Designing a nanobody against an archaeal Lrp/AsnC family regulator

The target, an Lrp/AsnC family transcriptional regulator from a Candidatus Bathyarchaeota archaeon: MLNNLFKLKSRKKSSVDEKPFISFILVKIEGELKETIRKLKEIPGIKNIYPVIGEYNLIIQLEVKDKDEVKKCISQIKSIDVIKGTLTLKVKPPAPEACIDVESEIIEAVGETGIVEPKYGGYEIKVLDESMFPWPLIFKLLLEYGFEIWVTQEKNKIVLSCKPTSE

The starting nanobody: QVQLQESGGGLVQAGGSLRLSCAASGRTFDIAIVAWFRQTPGKEREFVAAIWLRHGYLLYADSVKGRLTISRGNAKNTVSLQMNVLKPDDTAVYYCAAYLRNDPSRRFYWGQGTQVTVSS

Backbone model:
């Protein structure tokens, strides 16, 4: 069986019942990866950090209360000397209703760098060629089409999972 | 089917420049991604640069960023790779590859390659 998309999350009870604001940041570093990850984990608001290879070295998932806290986290991230570039992924409103074959769009963008498989109303993308995988393009497309995104790691391979947002 | 032909390779001194071109024929309307790879004998092919034609997204390997530029060529159905500040380590056979949208095979189609040799 492929990855369990309904991975049992130990959802820790937040001290705040409000919906969290989730954002993704792509980060390029020039320095020791493990040491940089250790420093990043000290920044409040960072939920997950995923090492990747290619144009960027890290995918950082933020989980904060609002957009002002996103800016605060980005400032703290940029204060780390070895961090040389950041790309904050903005979510745009969905395109006007059109006949868009979302699966074909994802497959086109992923190309040979991964495998796209339909899973439970969404998709699972296994990254095969990390050096060429177009992280910014893929995240942008998925977010523009209204997907929630999860990043997991299986047997040292990155797997990107997505499902339509609940509504 | 699509056919790809690389051109522009040759011998150049370190620090010099070359401009590679990839010309496509056949089912060119369906081309979604054009990429350049390079290979030295005894090693695996190495990704160099790619352009997602419909989206305009550009991607470069770290080893070439700032020195190489991928772009659409001036001629119809061409993609160019401008190579500046060349180093001996850039010596390789450079391959153009294309990924076609809605292609059941889901793979790159490859050109025959063009040799780039950078002397010190």
């Amino acid at each position: 069986m492929l990855n369990n998309l309904f991975k049992l999350k130990s959802r820790k009870k937040s001290s705040v019942d409000e919906k969290p604001f989730i954002s993704f940041i792509l980060v390029k570093i020039e320095g020791e990866l493990k040491e940089t990850i250790r420093k990043l984990k000290e920044i409040p608001g960072i939920k997950n950090i995923y090492p990747v290879i290619g144009e960027y070295n890290l995918i950082i998932q933020l989980e904060v209360k609002d957009k002002d806290e996103v800016k605060k986290c980005i400032s703290q991230i940029k204060s780390i000397d070895v961090i040389k570039g950041t790309l904050t992924l903005k979510v745009k409103p969905p395109a006007p209703e059109a006949c868009i074959d979302v699966e074909s769009e994802i497959i086109e963008a992923v190309g040979e760098t991964g495998i796209v498989e339909p899973k439970y109303g969404g998709y699972e993308i296994k990254v095969l060629d990390e050096s060429m995988f177009p992280w910014p393009l893929i995240f942008k497309l998925l977010l523009e089409y209204g997907f929630e995104i999860w990043v997991t790691q299986e047997k040292n391979k990155i797997v990107l999972s997505c499902k339509p947002t609940s509504e | 089917q699509v056919q790809l032909q690389e051109s522009g390779g040759g011998l150049v001194q370190a620090g010099g420049s070359l401009r590679l071109s990839c010309a496509a024929s056949g089912r060119t309307f369906d081309i979604a991604i054009v990429a350049w790879f390079r290979q030295t004998p005894g090693k695996e092919r190495e990704f160099v640069a790619a352009i997602w034609l419909r989206h305009g997204y550009l991607l470069y390997a770290d080893s070439v960023k700032g020195r190489l530029t991928i772009s659409r060529g001036n001629a119809k159905n061409t993609v160019s790779l401008q190579m500046n500040v060349l180093k001996p380590d850039d010596t390789a056979v450079y391959y153009c590859a294309a990924y076609l949208r809605n292609d059941p095979s889901r793979r790159f189609y490859w050109g025959q390659g063009t040799q780039v040799t950078v002397s010190s």

The site has an acidic side, where the target's helical Glu105, Glu108 and Ala109 lead into a loop bearing Gly111 and Glu112. Its hydrophobic side comprises Met132 and Pro134 in another loop and the helical Pro136, Leu137 and Leu141, with Glu55 nearby.

All structures and binding effects here are computed, and however plausible, none has been measured. Each round changes the parent sequence, meaning the best design so far, and is compared with it. Numbering is sequential along each chain, not by an antibody scheme.

Round 1. The binder's Trp52, in CDR2, hydrogen bonds to the backbone of target Ala109 and lies against Ala109, Met132, Pro134 and Leu137. What does W52Y do?

Result: The change is predicted to be strongly deleterious, and the nanobody can no longer be placed reliably. Tyrosine probably cannot reproduce both the indole's broad surface and the position of its hydrogen bond donor.

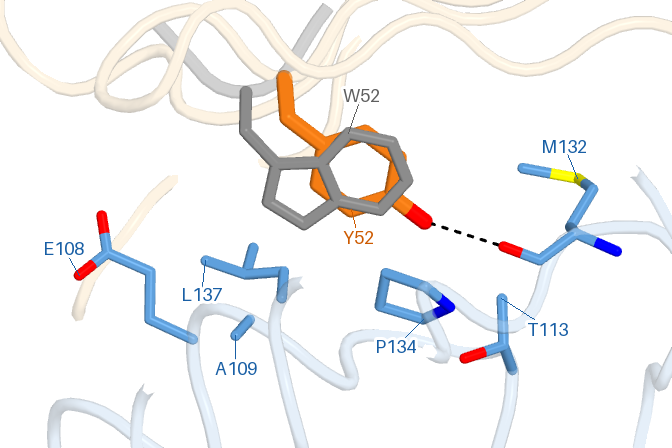
W52Y near target Ala109, Met132, Pro134 and Leu137, with the old side chain gray, the new one orange and target residues blue. Only one of the repeated predictions is pictured each time, with dashes for its possible hydrogen bonds; only those that persist from model to model count as bonds in the text.

Round 2. The binder's Ile33 (CDR1) grazes target Glu108, Ala109, Gly111 and Met132. In CDR3, Tyr99 rests on target Gly111 and Glu112, and Arg107 brushes Glu112. How does I33E/Y99R/R107E fare?

Result: It ranks far worse, with no dependable binding mode. The added glutamates may be repelled by the acidic site, though this round cannot separate the three changes.

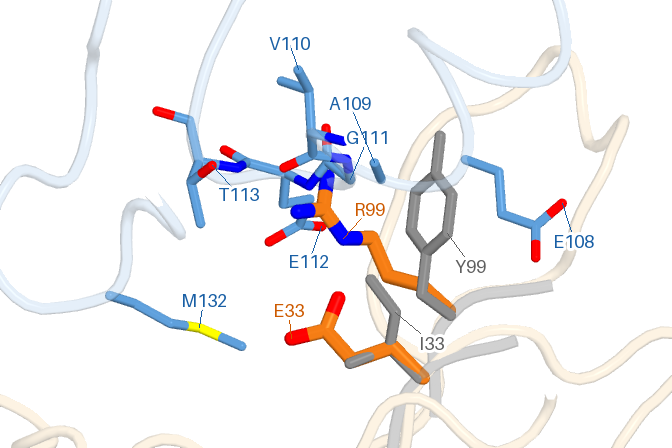
Y99R and I33E, overlaid on the parent's pose, near target Glu108, Gly111, Glu112 and Met132.

Round 3. The binder's His55, in CDR2, contacts target Leu137. What happens with H55I?

Result: Predicted binding is greatly diminished, and the docking becomes uncertain. Hydrophobicity alone seems insufficient here, and a flat ring may fit better than a branched chain.

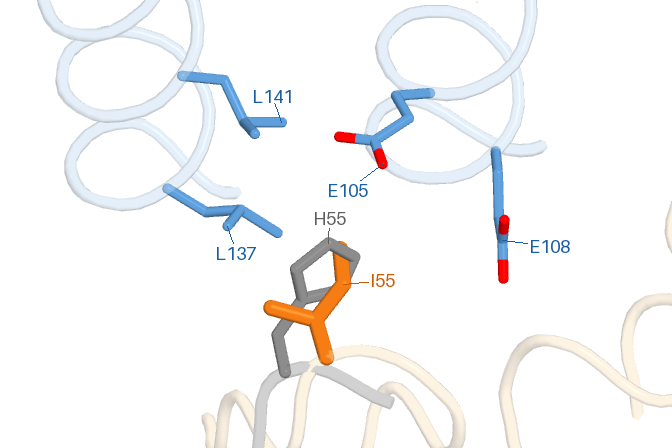
H55I with target Glu105, Glu108, Leu137 and Leu141.

Round 4. The binder's Arg54 (CDR2) forms salt bridges with target Glu105 and Glu108, while Arg106 (CDR3) skims target Ile107, Glu112 and Val116. Binder Phe108 contacts target Glu112 and Met132, and its backbone hydrogen bonds to Glu112. What of R54Q/R106K/F108G?

Result: The variant scores far below the parent and lacks a credible placement. Removing the charge at 54 or the ring at 108 could each be costly.

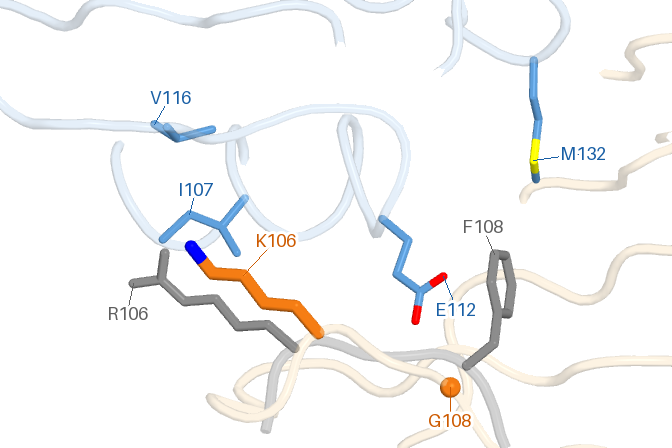
R106K and F108G, overlaid on the parent's pose, near target Ile107, Glu112, Val116 and Met132.

Round 5. The binder's Tyr99 covers target Gly111 and Glu112. What does Y99R do alone?

Result: It is predicted to destabilize the complex severely, leaving no trustworthy model. This change could therefore account for round 2 by itself. Despite the neighboring glutamate, the position seems to need a ring over the exposed backbone at Gly111.

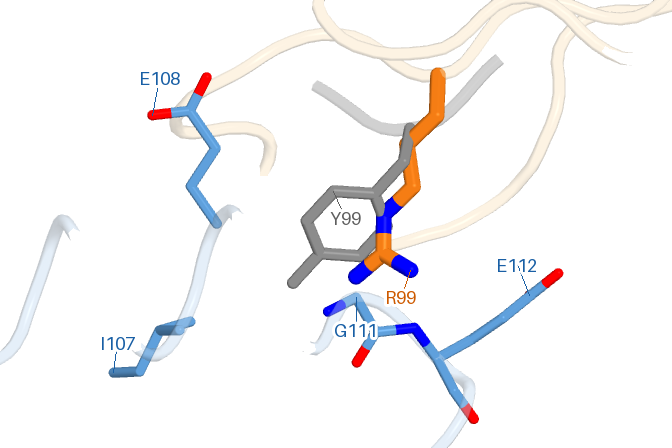
Y99R with target Ile107, Glu108, Gly111 and Glu112.

Round 6. At the same binder position, over target Gly111 and Glu112, how does Y99F compare?

Result: It is predicted to be beneficial and enters the parent sequence. Phe99 keeps the same contacts, suggesting that the ring matters and the hydroxyl is dispensable. The contacts do not explain the gain itself.

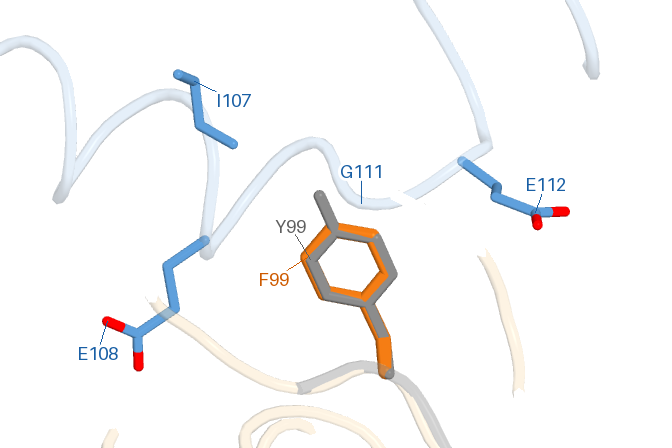
Y99F with target Ile107, Glu108, Gly111 and Glu112.

Round 7. The binder's Ile33 lightly meets the target around Ala109, His55 contacts target Leu137, and Arg101 (CDR3) lies along target Glu108 in a salt bridge. What follows from I33V/H55G/R101Q?

Result: The design ranks far worse, and its position on the target is unresolved. Losing a ring and a charge pair together is a plausible cause.

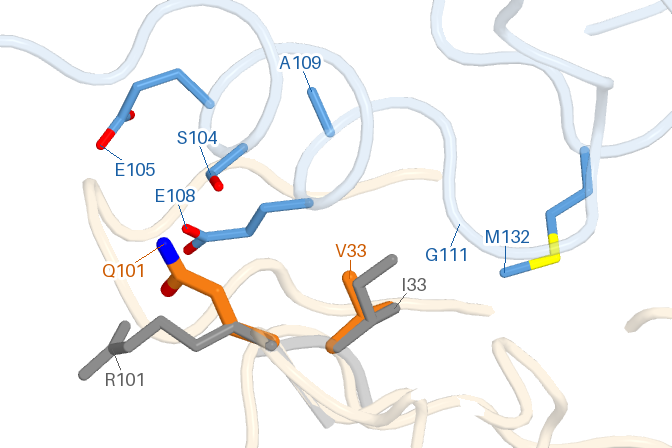
R101Q and I33V, overlaid on the parent's pose, near target Glu105, Glu108, Ala109 and Met132.

Round 8. The binder's Leu59, in CDR2, sits against target Glu55 and Met132. What is the effect of L59K?

Result: It is predicted to be neutral and is not kept. Lys59 still contacts Met132 and hydrogen bonds to the backbone of target Ser131 and Phe133. These bonds may only offset the cost of drawing a charged group out of water.

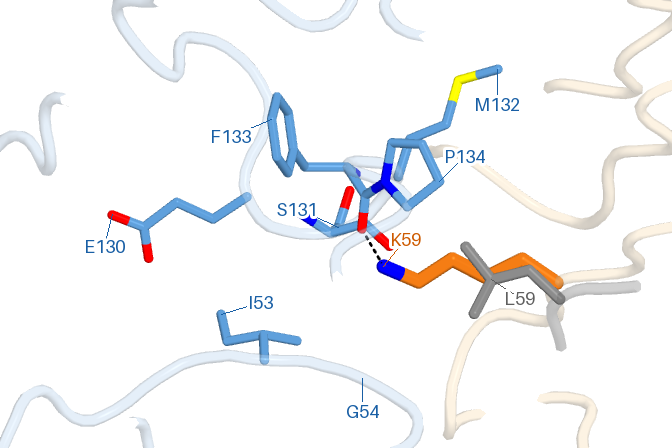
L59K with target Ser131, Met132, Phe133 and Pro134.

Round 9. The binder's Phe108 touches target Glu112 and Met132, with a backbone hydrogen bond to Glu112. How does F108L do?

Result: It scores below the parent. Leu108 still touches Glu112, but the hydrogen bond and the Met132 contact are gone. The smaller side chain probably fills the space less well and offers the glutamate no charge in return.

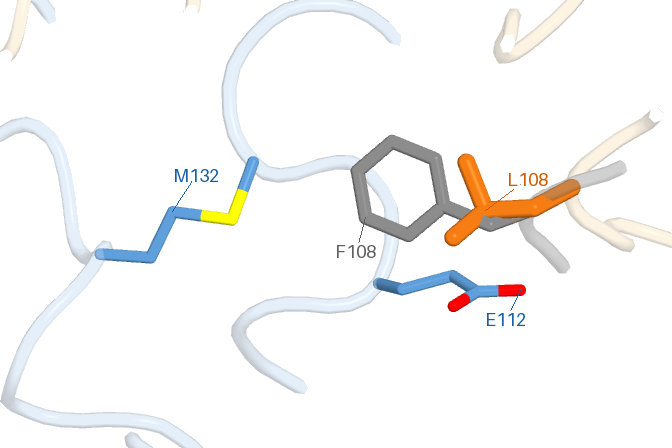
F108L with target Glu112 and Met132.

Round 10. In the binder's CDR3, Phe99 covers target Gly111 and Glu112, Arg107 grazes Glu112, and Phe108 meets Glu112 and Met132. What about F99S/R107Y/F108V?

Result: The set is predicted to be highly deleterious, and no reliable complex emerges. Shrinking both aromatic residues probably strips away much of CDR3's contact surface.

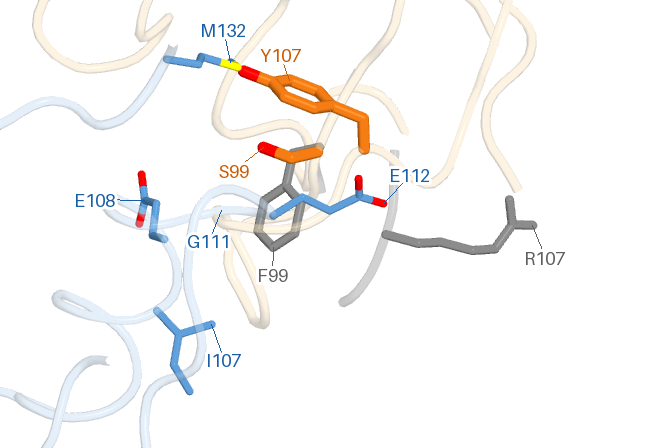
F99S and R107Y, overlaid on the parent's pose, near target Glu108, Gly111 and Glu112.

Round 11. The binder's Leu53 (CDR2) has no lasting target contact, and Arg107 only brushes target Glu112. How does L53P/R107K rank?

Result: It ranks about level with the parent, which is retained. Pro53 makes no steady contact either, and Lys107 stays marginal. Neighboring contacts shift a little, but both positions appear peripheral.

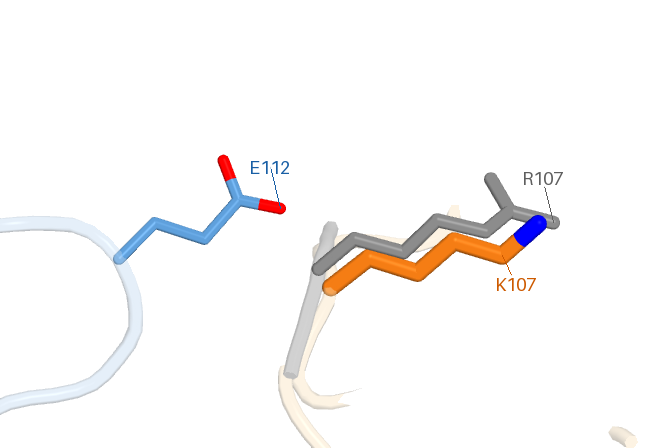
R107K beside target Glu112.

Round 12. The binder's Ala35 (CDR1) just reaches target Met132, while Phe108 contacts Met132 and Glu112 and bonds to the latter through its backbone. What comes of A35Y/F108R?

Result: The pair is predicted to boost binding, and both changes are carried forward. Tyr35 hydrogen bonds to Glu112 and lies against it and Met132, while Arg108 forms a salt bridge with Glu112. Binder Arg106 also gains hydrogen bonds to the backbone of target Gly111 and Gly114. Tyrosine may take over the packing role of the lost phenylalanine, leaving position 108 free to supply a charge.

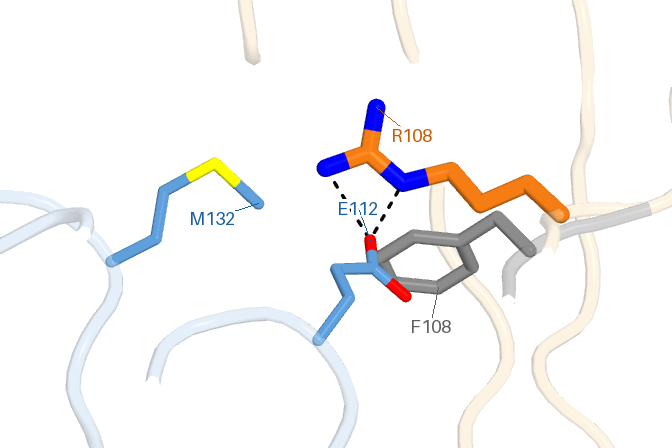
F108R with target Glu112 and Met132.

Round 13. In the binder's CDR1, Ala32 contacts target Glu108, Ile33 skims Glu108, Ala109 and Gly111, and Tyr35 engages Glu112 and Met132. What does A32P/I33V/Y35D do?

Result: It scores far below the parent. Pro32 and Val33 make little or no contact, and Asp35 loses Glu112 and only grazes Met132. A short acid replacing a ring near a glutamate is a likely culprit, though it is not tested alone.

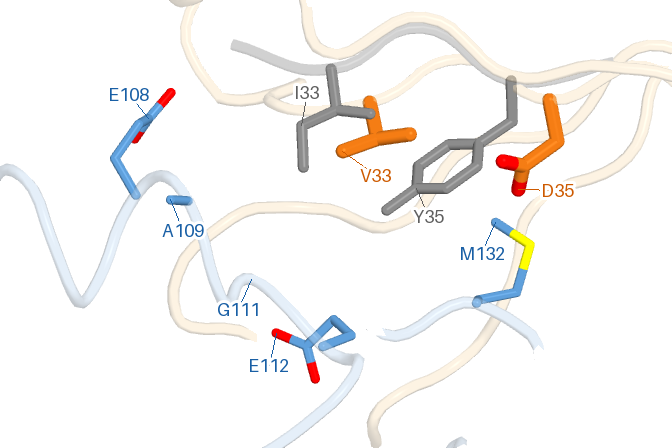
Y35D and I33V near target Glu108, Ala109, Glu112 and Met132.

Round 14. The binder's His55 now contacts target Leu137 and Leu141, Leu59 contacts target Glu55 and Met132, and Arg107 has no steady partner. How does H55F/L59K/R107K fare?

Result: It is predicted to stabilize the complex and becomes the parent sequence. Phe55 spans both leucines plus target Glu105, Ala109 and Glu108. Lys59 keeps Met132, pairs with Glu55 and hydrogen bonds to the backbone of target Ser131, while Lys107 stays clear. Both lysines appeared earlier in neutral variants, which points to Phe55 without isolating it.

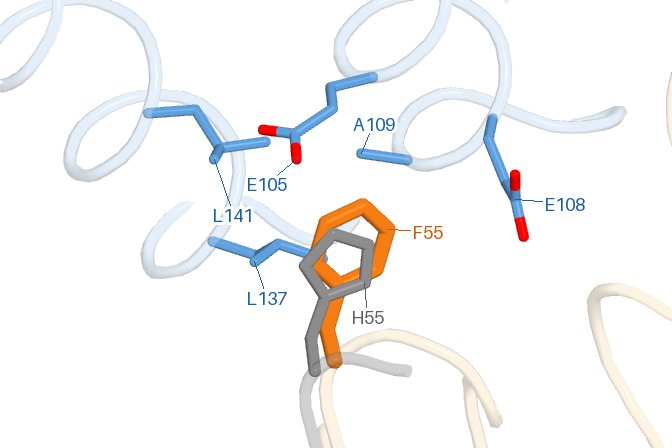
H55F with target Glu105, Glu108, Ala109, Leu137 and Leu141.

Round 15. The binder's Ala50 (CDR2) lightly touches target Met132, and Arg101 forms a salt bridge with target Glu108. What is the outcome of A50D/R101N?

Result: A large drop in binding is predicted. Asn101 keeps contact with Glu108 but offers only a hydrogen bond, and Asp50 puts a charge beside hydrophobic Met132. Either could be responsible.

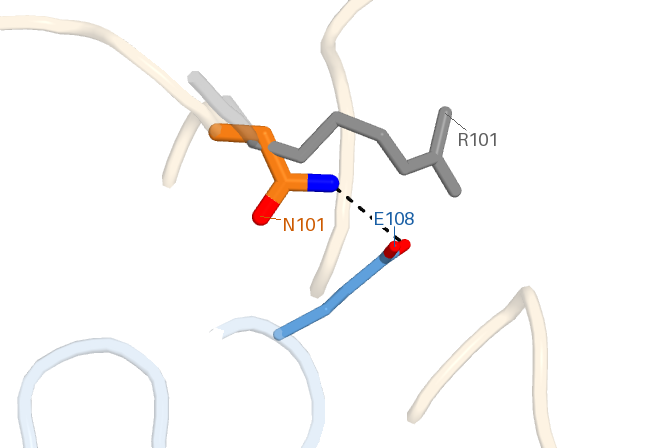
R101N beside target Glu108.

Round 16. The binder's Arg108 pairs with target Glu112. What happens on reverting it with R108F?

Result: The reversion ranks worse. Phe108 touches Glu112 without a salt bridge, and binder Tyr35 loses its hydrogen bond to that glutamate. This isolates a contribution from Arg108, probably through its charge, at least when Tyr35 is present.

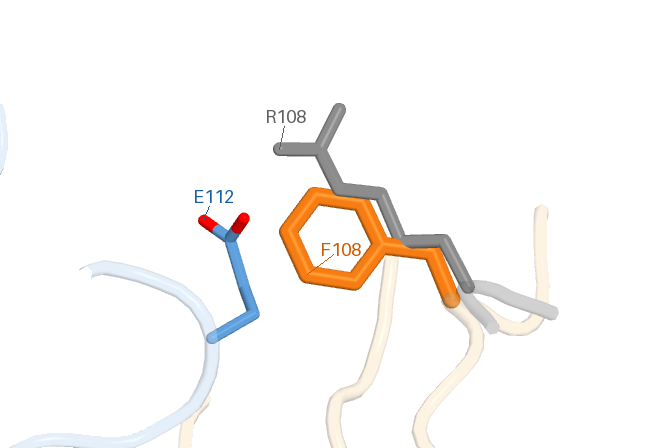
R108F beside target Glu112.

Round 17. The binder's Trp52 bonds to the backbone of target Ala109 and contacts Pro134 and Leu137, while Arg106 bonds to the backbone of target Gly111 and Gly114. What does W52S/R106T do?

Result: It is predicted to be severely deleterious, with no convincing docked arrangement. Given round 1, losing the tryptophan is probably enough to explain this.

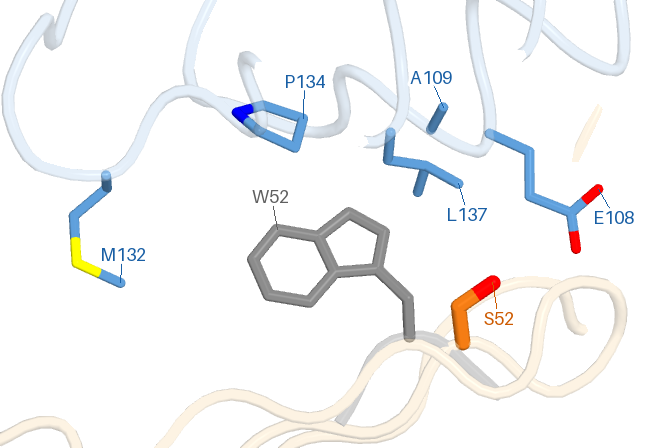
W52S with target Ala109, Met132, Pro134 and Leu137.

Round 18. The binder's Phe99 rests on target Gly111 and Glu112, and Arg106 hydrogen bonds to the backbone at Gly111 and Gly114. How does F99Y/R106H compare?

Result: The pair is predicted to be neutral and is not adopted. Tyr99 makes the same contacts, while His106 has no stable partner. The bonds from Arg106 thus seem to add little, and phenylalanine's earlier advantage is not evident in this combination.

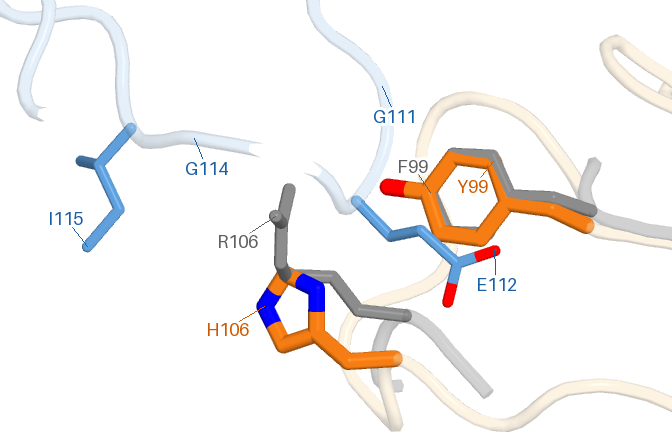
F99Y and R106H near target Gly111, Glu112, Gly114 and Ile115.

The best design comes from round 14 and carries A35Y/H55F/L59K/Y99F/R107K/F108R. It ranks far better than the start, with a confidently modelled interface.

Its sequence: QVQLQESGGGLVQAGGSLRLSCAASGRTFDIAIVYWFRQTPGKEREFVAAIWLRFGYLKYADSVKGRLTISRGNAKNTVSLQMNVLKPDDTAVYYCAAFLRNDPSRKRYWGQGTQVTVSS

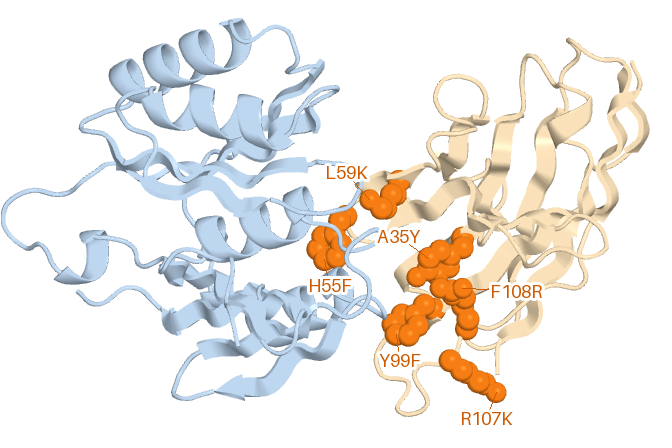
The final complex, with the target pale blue, the binder pale orange and side chains that differ from the start as orange spheres.

The predictions favor a binder that combines aromatic rings with well placed positive charges. The rings are Trp52 at target Ala109, Pro134 and Leu137, Phe55 across both target helices, Phe99 (or tyrosine) over Gly111, and Tyr35 between Glu112 and Met132. Binder Phe47 and Tyr57, never varied, also cover the hydrophobic side.

For the target's acids, the predictions favor binder Arg108 at Glu112, Arg101 at Glu108, and Arg54 at Glu105 and Glu108, though only Arg108 is tested alone. Binder positions 53, 59, 106 and 107 look more tolerant. The changes to avoid are replacing Trp52, removing the ring at 55 or 99 and, on evidence from combined changes only, adding acidic residues at the interface.